Shaping a helical minibinder against QslA

A tryptophan at the start of a helix is the landmark of the binding site on the LasR-specific antiactivator QslA domain-containing protein from Pseudomonas. A loop leads into it, and beyond it lie a hydrophobic surface and a cluster of charged side chains. The binder is a helical protein of 84 residues. All structures here are computed, and effects on binding are judged from those models rather than measured.

Target sequence: MTRNHHHPGGAVPADGYLGEIPPADRQPGLALLWPAPVQPALDSGVREAERWLRAAPQGYLWTLFVYARQEQSSDLLRTAFEVGFLTRLQQGVGQMPLDGLAYRF

Starting binder sequence: SAQAQLLKVLGISIKPLIHILLELSEEDAEFFDSEFDDFAEFVDENPDDLEKVRKRFDKVLNKAIPRAIKLEKKAKKAAKKAKQ

The two are predicted to dock like this:
Amino acid sequence: MTRNHHHPGGAVPADGYLGEIPPADRQPGLALLWPAPVQPALDSGVREAERWLRAAPQGYLWTLFVYARQEQSSDLLRTAFEVGFLTRLQQGVGQMPLDGLAYRF
Amino acid sequence: SAQAQLLKVLGISIKPLIHILLELSEEDAEFFDSEFDDFAEFVDENPDDLEKVRKRFDKVLNKAIPRAIKLEKKAKKAAKKAKQ
């Protein structure tokens, strides 16, 4: 890393607010530019996915996803929530014990 | 747009999550695969129209997620009975 990224000293582009999801479960994070500030919605999605990951043997993933995404106040914030949730879930699914997933095919 | 491409990637990502987490018949697997592949093609055809892409994603989710919820409940009931 170091300073392989250059900051030209200018403002962030007009349609580019940085939104980040940190690395987790030995999987890389995600960074993307958004048309408006969405970091709280991204973080909320990550937290809800982590809640499911901690309760996976007893939790219902898709019911949680449906209810939690409905709490976002705009289409853009809902998209950011979905990005956070699904990214964090993908980071964690590769670490789940396969012998514990009795309903997998 | 970057957001439309992100929704495409997320739609593609939902497919393997459903396959990993749920026991799917061939019919259900084809349903989920078709819906999310069609969505990805829709994004390729409308790369700069986030409103259209967002609306189409919602349609796909409204169709796919209720089926995924039903299958998840069935799988968890079957897993509990197998432990008894």
């Amino acid at each position: 890393m170091t300073r392989n990224h250059h900051h030209p000293g200018g403002a962030v582009p007009a349609d580019g607010y940085l939104g980040e999801i940190p690395p987790a479960d030995r999987q890389p994070g995600l960074a993307l530019l958004w048309p408006a500030p969405v970091q709280p919605a991204l973080d909320s999605g990550v937290r809800e996915a982590e809640r499911w990951l901690r309760a996976a043997p007893q939790g219902y993933l898709w019911t949680l996803f449906v209810y939690a995404r409905q709490e976002q106040s705009s289409d853009l914030l809902r998209t950011a929530f979905e990005v956070g949730f699904l990214t964090r879930l993908q980071q964690g699914v590769g670490q789940m014990p396969l012998d514990g997933l009795a309903y997998r095919f | 747009s970057a957001q439309a491409q992100l929704l495409k990637v997320l739609g593609i990502s939902i497919k393997p999550l459903i396959h990993i987490l749920l026991e799917l018949s061939e019919e259900d697997a084809e349903f989920f695969d078709s819906e999310f592949d069609d969505f990805a093609e829709f994004v390729d055809e409308n790369p700069d129209d986030l409103e259209k892409v967002r609306k189409r994603f919602d349609k796909v989710l409204n169709k796919a997620i209720p089926r995924a919820i039903k299958l998840e409940k069935k799988a968890k009931k079957a897993a509990k009975k197998a432990k008894q």

Binder helix 1 runs along the hydrophobic surface, from target L32 and W34 to W52, W62 and V93. Helix 3 crosses the charged cluster of target R69, D75, R78 and E82, then passes W62 to reach the loop. Each design is made from, and compared with, the best so far, called the incumbent. Mutations always refer to the binder.

The first design is L6F/S13N. Binder L6 rests against target L32, W34 and V83, while S13 only grazes target Q90. Predicted affinity is essentially unchanged, and the starting design remains the incumbent. The phenylalanine keeps L32 and W34 but loses V83, and the asparagine meets target P97, suggesting an even exchange of contacts.

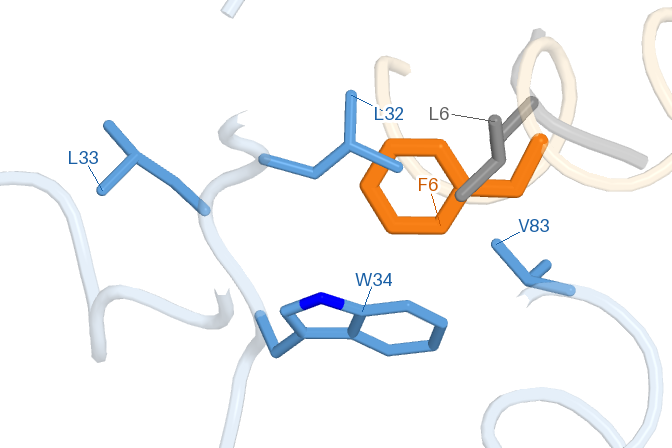
L6F near target L32, W34 and V83, with the old side chain in gray, the new one in orange and target residues in blue. In every panel, a dashed line is a polar contact in that particular model; the text follows the consensus of the predictions, so the two can differ.

In L10E/L24Q, the first leucine lies against target V83 and L86, and the second is a loop residue with no consistent partner. This design is predicted to bind far worse and is discarded. No reliable complex emerges, probably because a carboxylate is costly to bury against hydrophobic side chains, although L24Q may contribute.

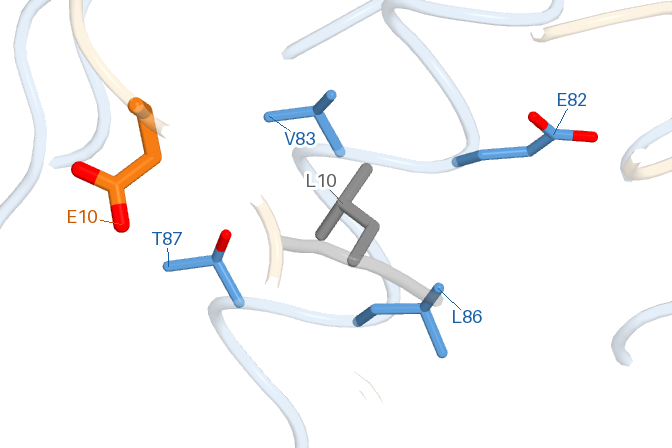
L10E, laid onto the earlier pose, near target E82, V83, L86 and T87.

I18T/L22I changes an isoleucine that leans on target W62 and a loop leucine that just brushes it. Predicted affinity rises, making this the incumbent. The threonine hydrogen-bonds to W62, the new isoleucine has no lasting target contact, and binder L21 gains target L61. The hydrogen bond may help, but the two mutations cannot be separated.

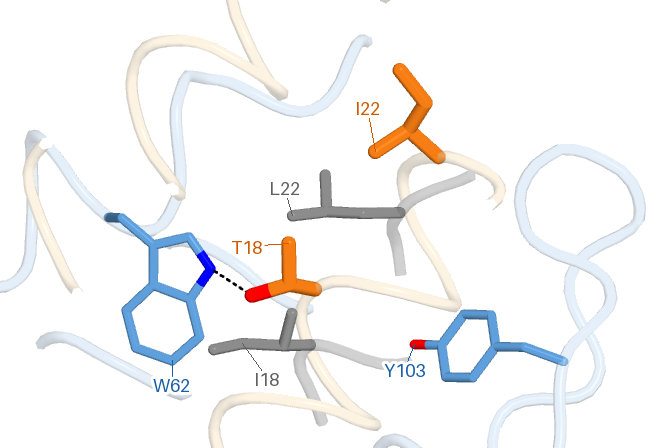
I18T and L22I with target W62 and Y103.

E72S shortens a glutamate that lies against target Y60, L61 and W62 and hydrogen-bonds to the backbone of the latter two. The mutation is predicted to destabilize the complex severely and is dropped. The binder no longer finds a dependable position. A carboxylate suits the exposed backbone amides at the start of a helix, and serine is presumably too short and lacks the charge to replace it.

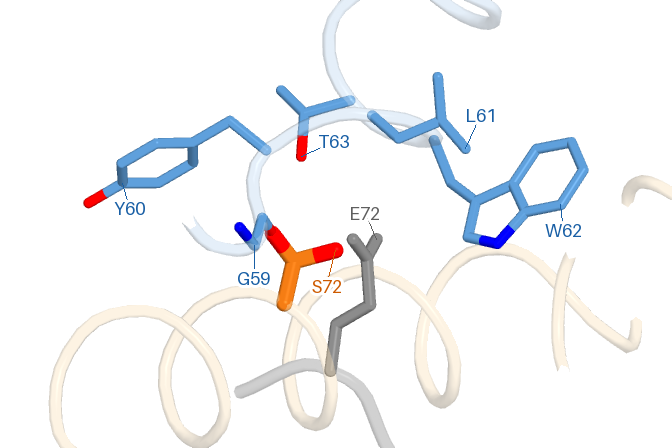
E72S beside target G59, Y60, L61, W62 and T63.

P16V replaces a proline in helix 1 that has no regular contact with the target. The design is predicted to bind better and becomes the incumbent. The valine has no such contact either, but binder S13 now hydrogen-bonds to target Q90, I14 reaches target F65 and I20 reaches target Q95, while I69 loses target W62. Proline interrupts helical hydrogen bonding, so its removal plausibly lets the helix settle against the site.

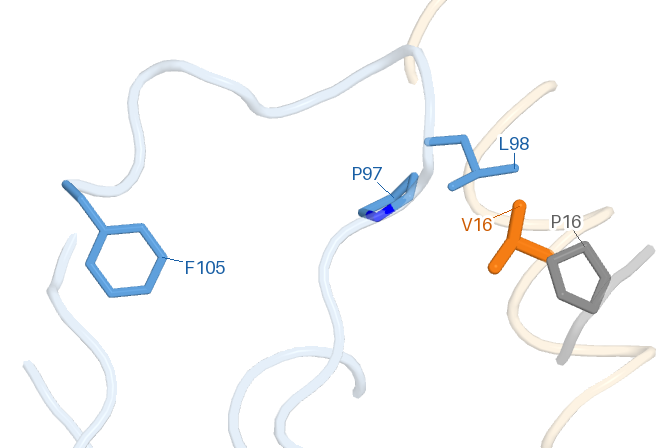
P16V with target P97, L98 and F105.

I22W/R54Q pairs a residue at the fringe of target W62 with an arginine in the charged cluster. Binder R54 forms a salt bridge with target E82, hydrogen-bonds to T79 and touches D75 and R78, despite the nearby positive charges of R69 and R78. Predicted affinity falls sharply, so the incumbent stands. The new tryptophan meets target L61 and W62, but the glutamine retains only D75. The lost polar bonds are the likelier cause, though the added bulk could also matter.

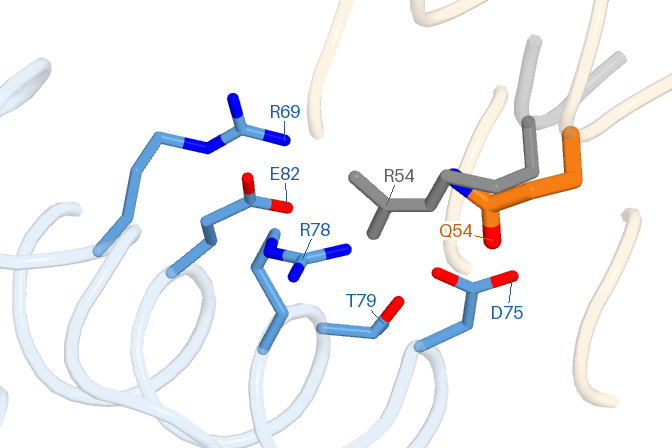
R54Q among target R69, D75, R78, T79 and E82.

N62Q lengthens a helix 3 residue that does not consistently reach the target. Predicted binding stays about level, and the mutation is not retained. The glutamine also has no steady partner, which probably explains the indifference, and a hydrogen bond gained between binder K76 and the backbone of target P57 brings no evident benefit.

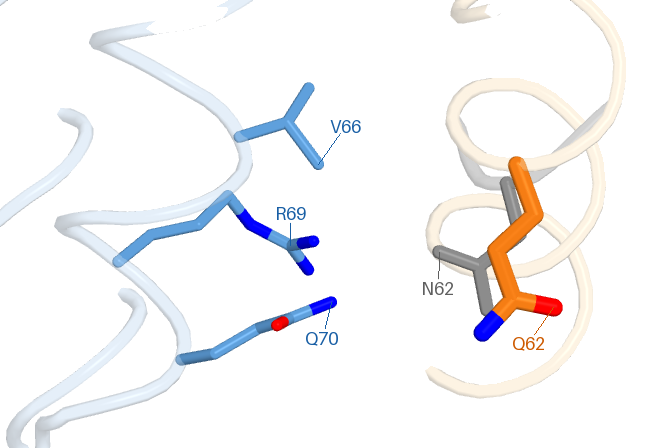
N62Q near target V66, R69 and Q70.

E72F/K76L alters two residues facing the target loop. The glutamate now bonds to target T63 as well as the L61 and W62 backbone, and the lysine lightly touches Q58 and Y60. The pair is predicted to bind much worse and is set aside. The binder's placement becomes uncertain. Neither new side chain can hydrogen-bond, and the earlier serine result suggests that losing the glutamate would be sufficient.

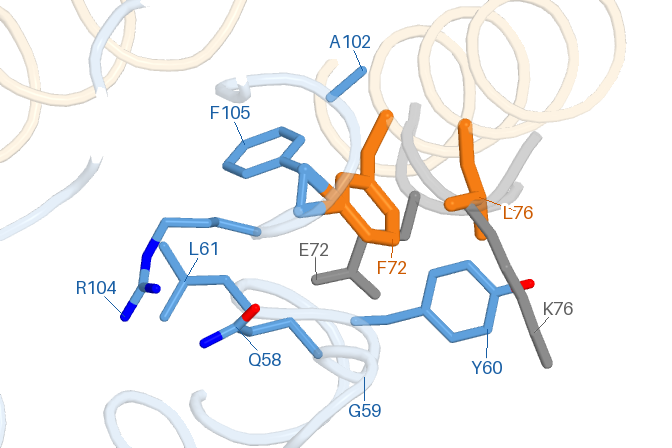
E72F and K76L near target Q58, G59, Y60 and L61.

A2L/L6G/E72K changes an alanine without a regular partner, a leucine now touching target W34, T79 and V83, and the same glutamate. Predicted affinity drops steeply, and none is kept. There is no trustworthy pose to inspect. Glycine removes a hydrophobic side chain and loosens helices, while lysine cannot accept hydrogen bonds from backbone amides, so either could be responsible.

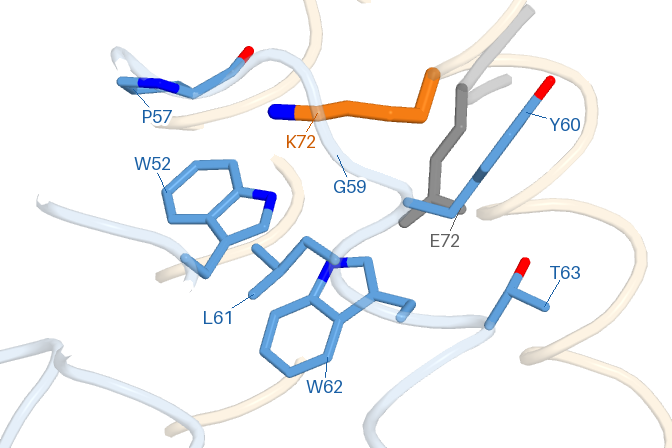
E72K, laid onto the earlier pose, beside target Y60, L61, W62 and T63.

L6I/L17E revisits the leucine beside target W34, T79 and V83 and changes another that contacts target W62, L89 and Q90. The mutations are predicted to destabilize the complex greatly, leaving the incumbent in place. Again the binding mode is unresolved. A charge against W62 and L89 seems more disruptive than a leucine isomer, but neither is tested alone.

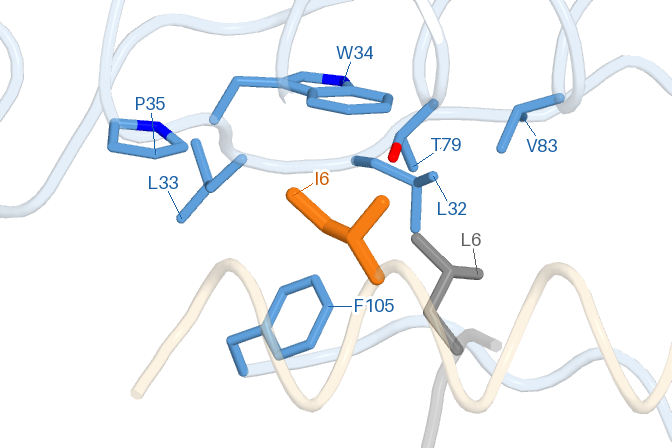
L6I near target L32, W34, T79 and V83.

L17F puts an aromatic ring in place of that leucine between target W62, L89 and Q90. It is predicted to bind worse and is not adopted. The ring keeps those partners and adds L86 and V93, but the binder shifts, and its L61 loses target R69. The extra bulk may displace the helix, so additional contacts need not mean a better fit.

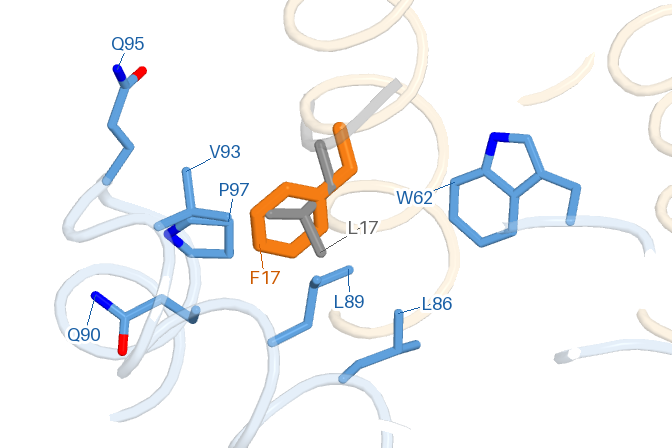
L17F among target W62, L86, L89, Q90 and V93.

I14V/R54F trims an isoleucine touching target W62, F65 and L86 and replaces the arginine bonded to target T79 and E82. A large fall in predicted affinity rules the pair out. The valine loses F65, the phenylalanine lies against W34 and T79 without polar bonds, and the binder moves, taking its L6 off target W34 and V83. Both mutations plausibly contribute.

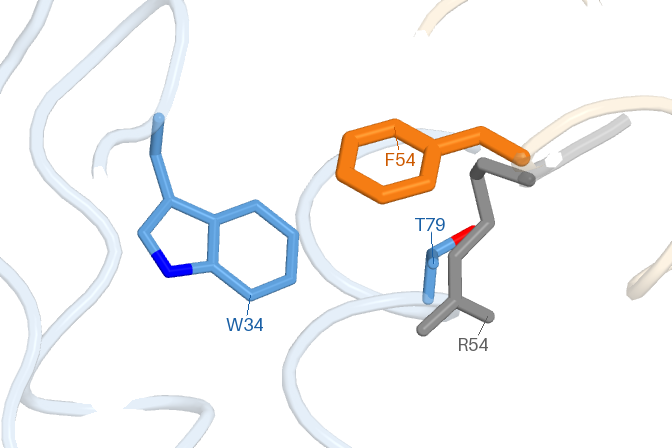
R54F near target W34 and T79, with the old binder laid onto the new pose.

S13M/T18I/I65L changes a serine bonded to target Q90, a threonine bonded to target W62 and an isoleucine touching target V66. Together they are predicted to stabilize the complex, and this design takes over as incumbent. Methionine lies against L86 and Q90, the restored isoleucine against W62, and leucine against W62, F65 and V66. As the binder shifts, its K76 bonds to the backbone of target P57 and G59. Broader hydrophobic coverage may explain the gain, which cannot be assigned to one mutation. The threonine's hydrogen bond appears dispensable.

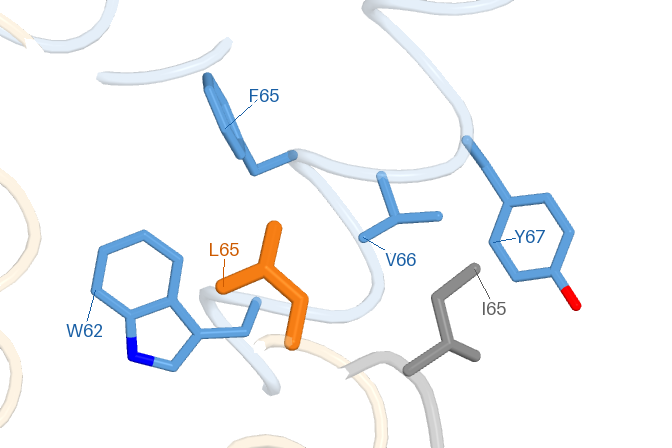
I65L beside target W62, F65, V66 and Y67.

L6Y/R54D replaces the leucine, now back against target L32, W34 and V83, and the arginine paired with target E82. Predicted binding is far weaker, and the incumbent holds. In a shifted pose, the tyrosine loses W34 but touches target L30 and bonds to T87, while the aspartate keeps only a hydrogen bond to T79. Since phenylalanine was accommodated at position 6 earlier, suspicion falls mainly on exchanging the salt bridge for a negative charge.

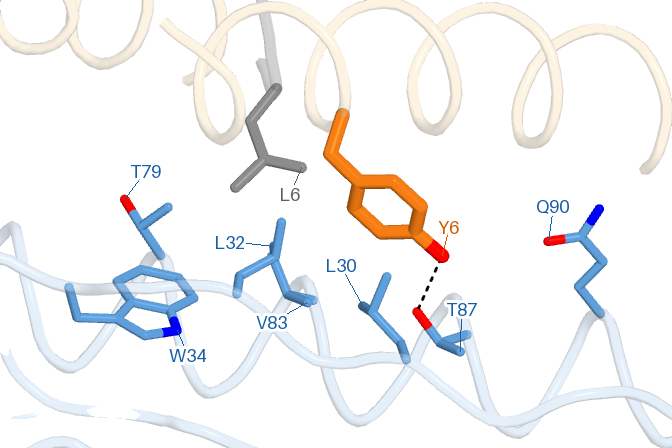
L6Y among target L30, L32, W34, V83 and T87.

I18V/E72K shortens the isoleucine on target W62 and reverses the charge of the glutamate bonded to the target L61 and W62 backbone. The design is predicted to bind far worse and is rejected. It yields no credible pose, like every other replacement of E72, so the lysine is the probable cause.

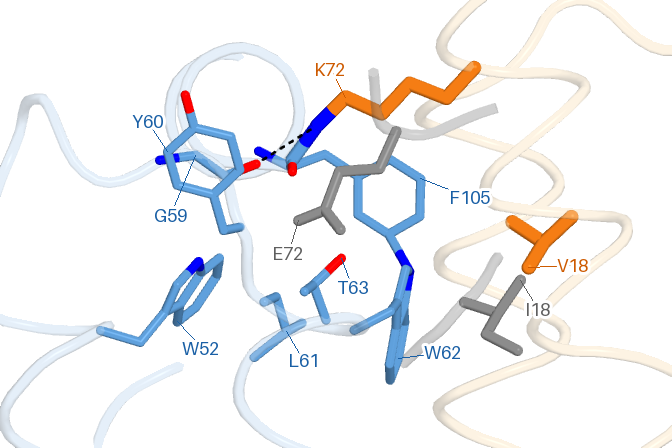
E72K and I18V around target Y60, L61, W62 and T63.

L10I/I69L swaps isomers at a leucine touching target E82, V83 and L86 and an isoleucine touching target W62 and T63. Predicted affinity falls a long way, and neither is carried forward. Position 10 loses L86, position 69 loses W62, and binder L21 leaves target W52. Branching, and not just hydrophobicity, seems to matter at one or both positions.

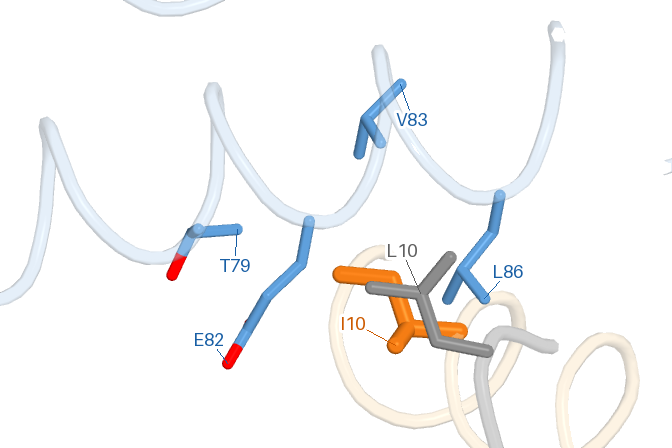
L10I beside target T79, E82, V83 and L86.

The best design overall is thus the one produced by S13M/T18I/I65L. It differs from the start by S13M/P16V/L22I/I65L and is predicted to bind far better, with a confidently modelled interface.

Final binder sequence: SAQAQLLKVLGIMIKVLIHILIELSEEDAEFFDSEFDDFAEFVDENPDDLEKVRKRFDKVLNKALPRAIKLEKKAKKAAKKAKQ

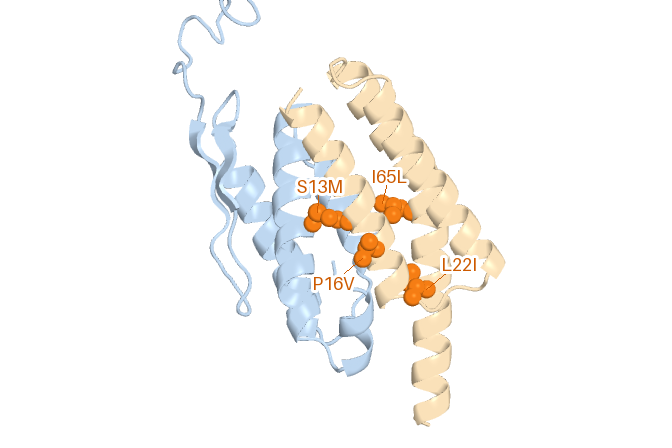
The final complex, with the target in pale blue, the binder in pale orange and side chains that differ from the start as orange spheres.

The predictions favor a hydrophobic strip on helix 1, free of proline at position 16: binder L6, L10, M13, I14, L17 and I18 cover the target from W34 past L86 to W62. On helix 3, they favor L65 and I69 around target W62, and two polar anchors. Binder E72 bonds to the backbone of target L61 and W62, and binder R54 pairs with target E82, although the arginine was only ever changed alongside another residue. Binder D58, never varied, adds salt bridges to target R69 and R78. The models argue against replacing either anchor, placing negative charge at positions 10 or 17, enlarging L17 to an aromatic ring, or assuming that leucine and isoleucine are interchangeable.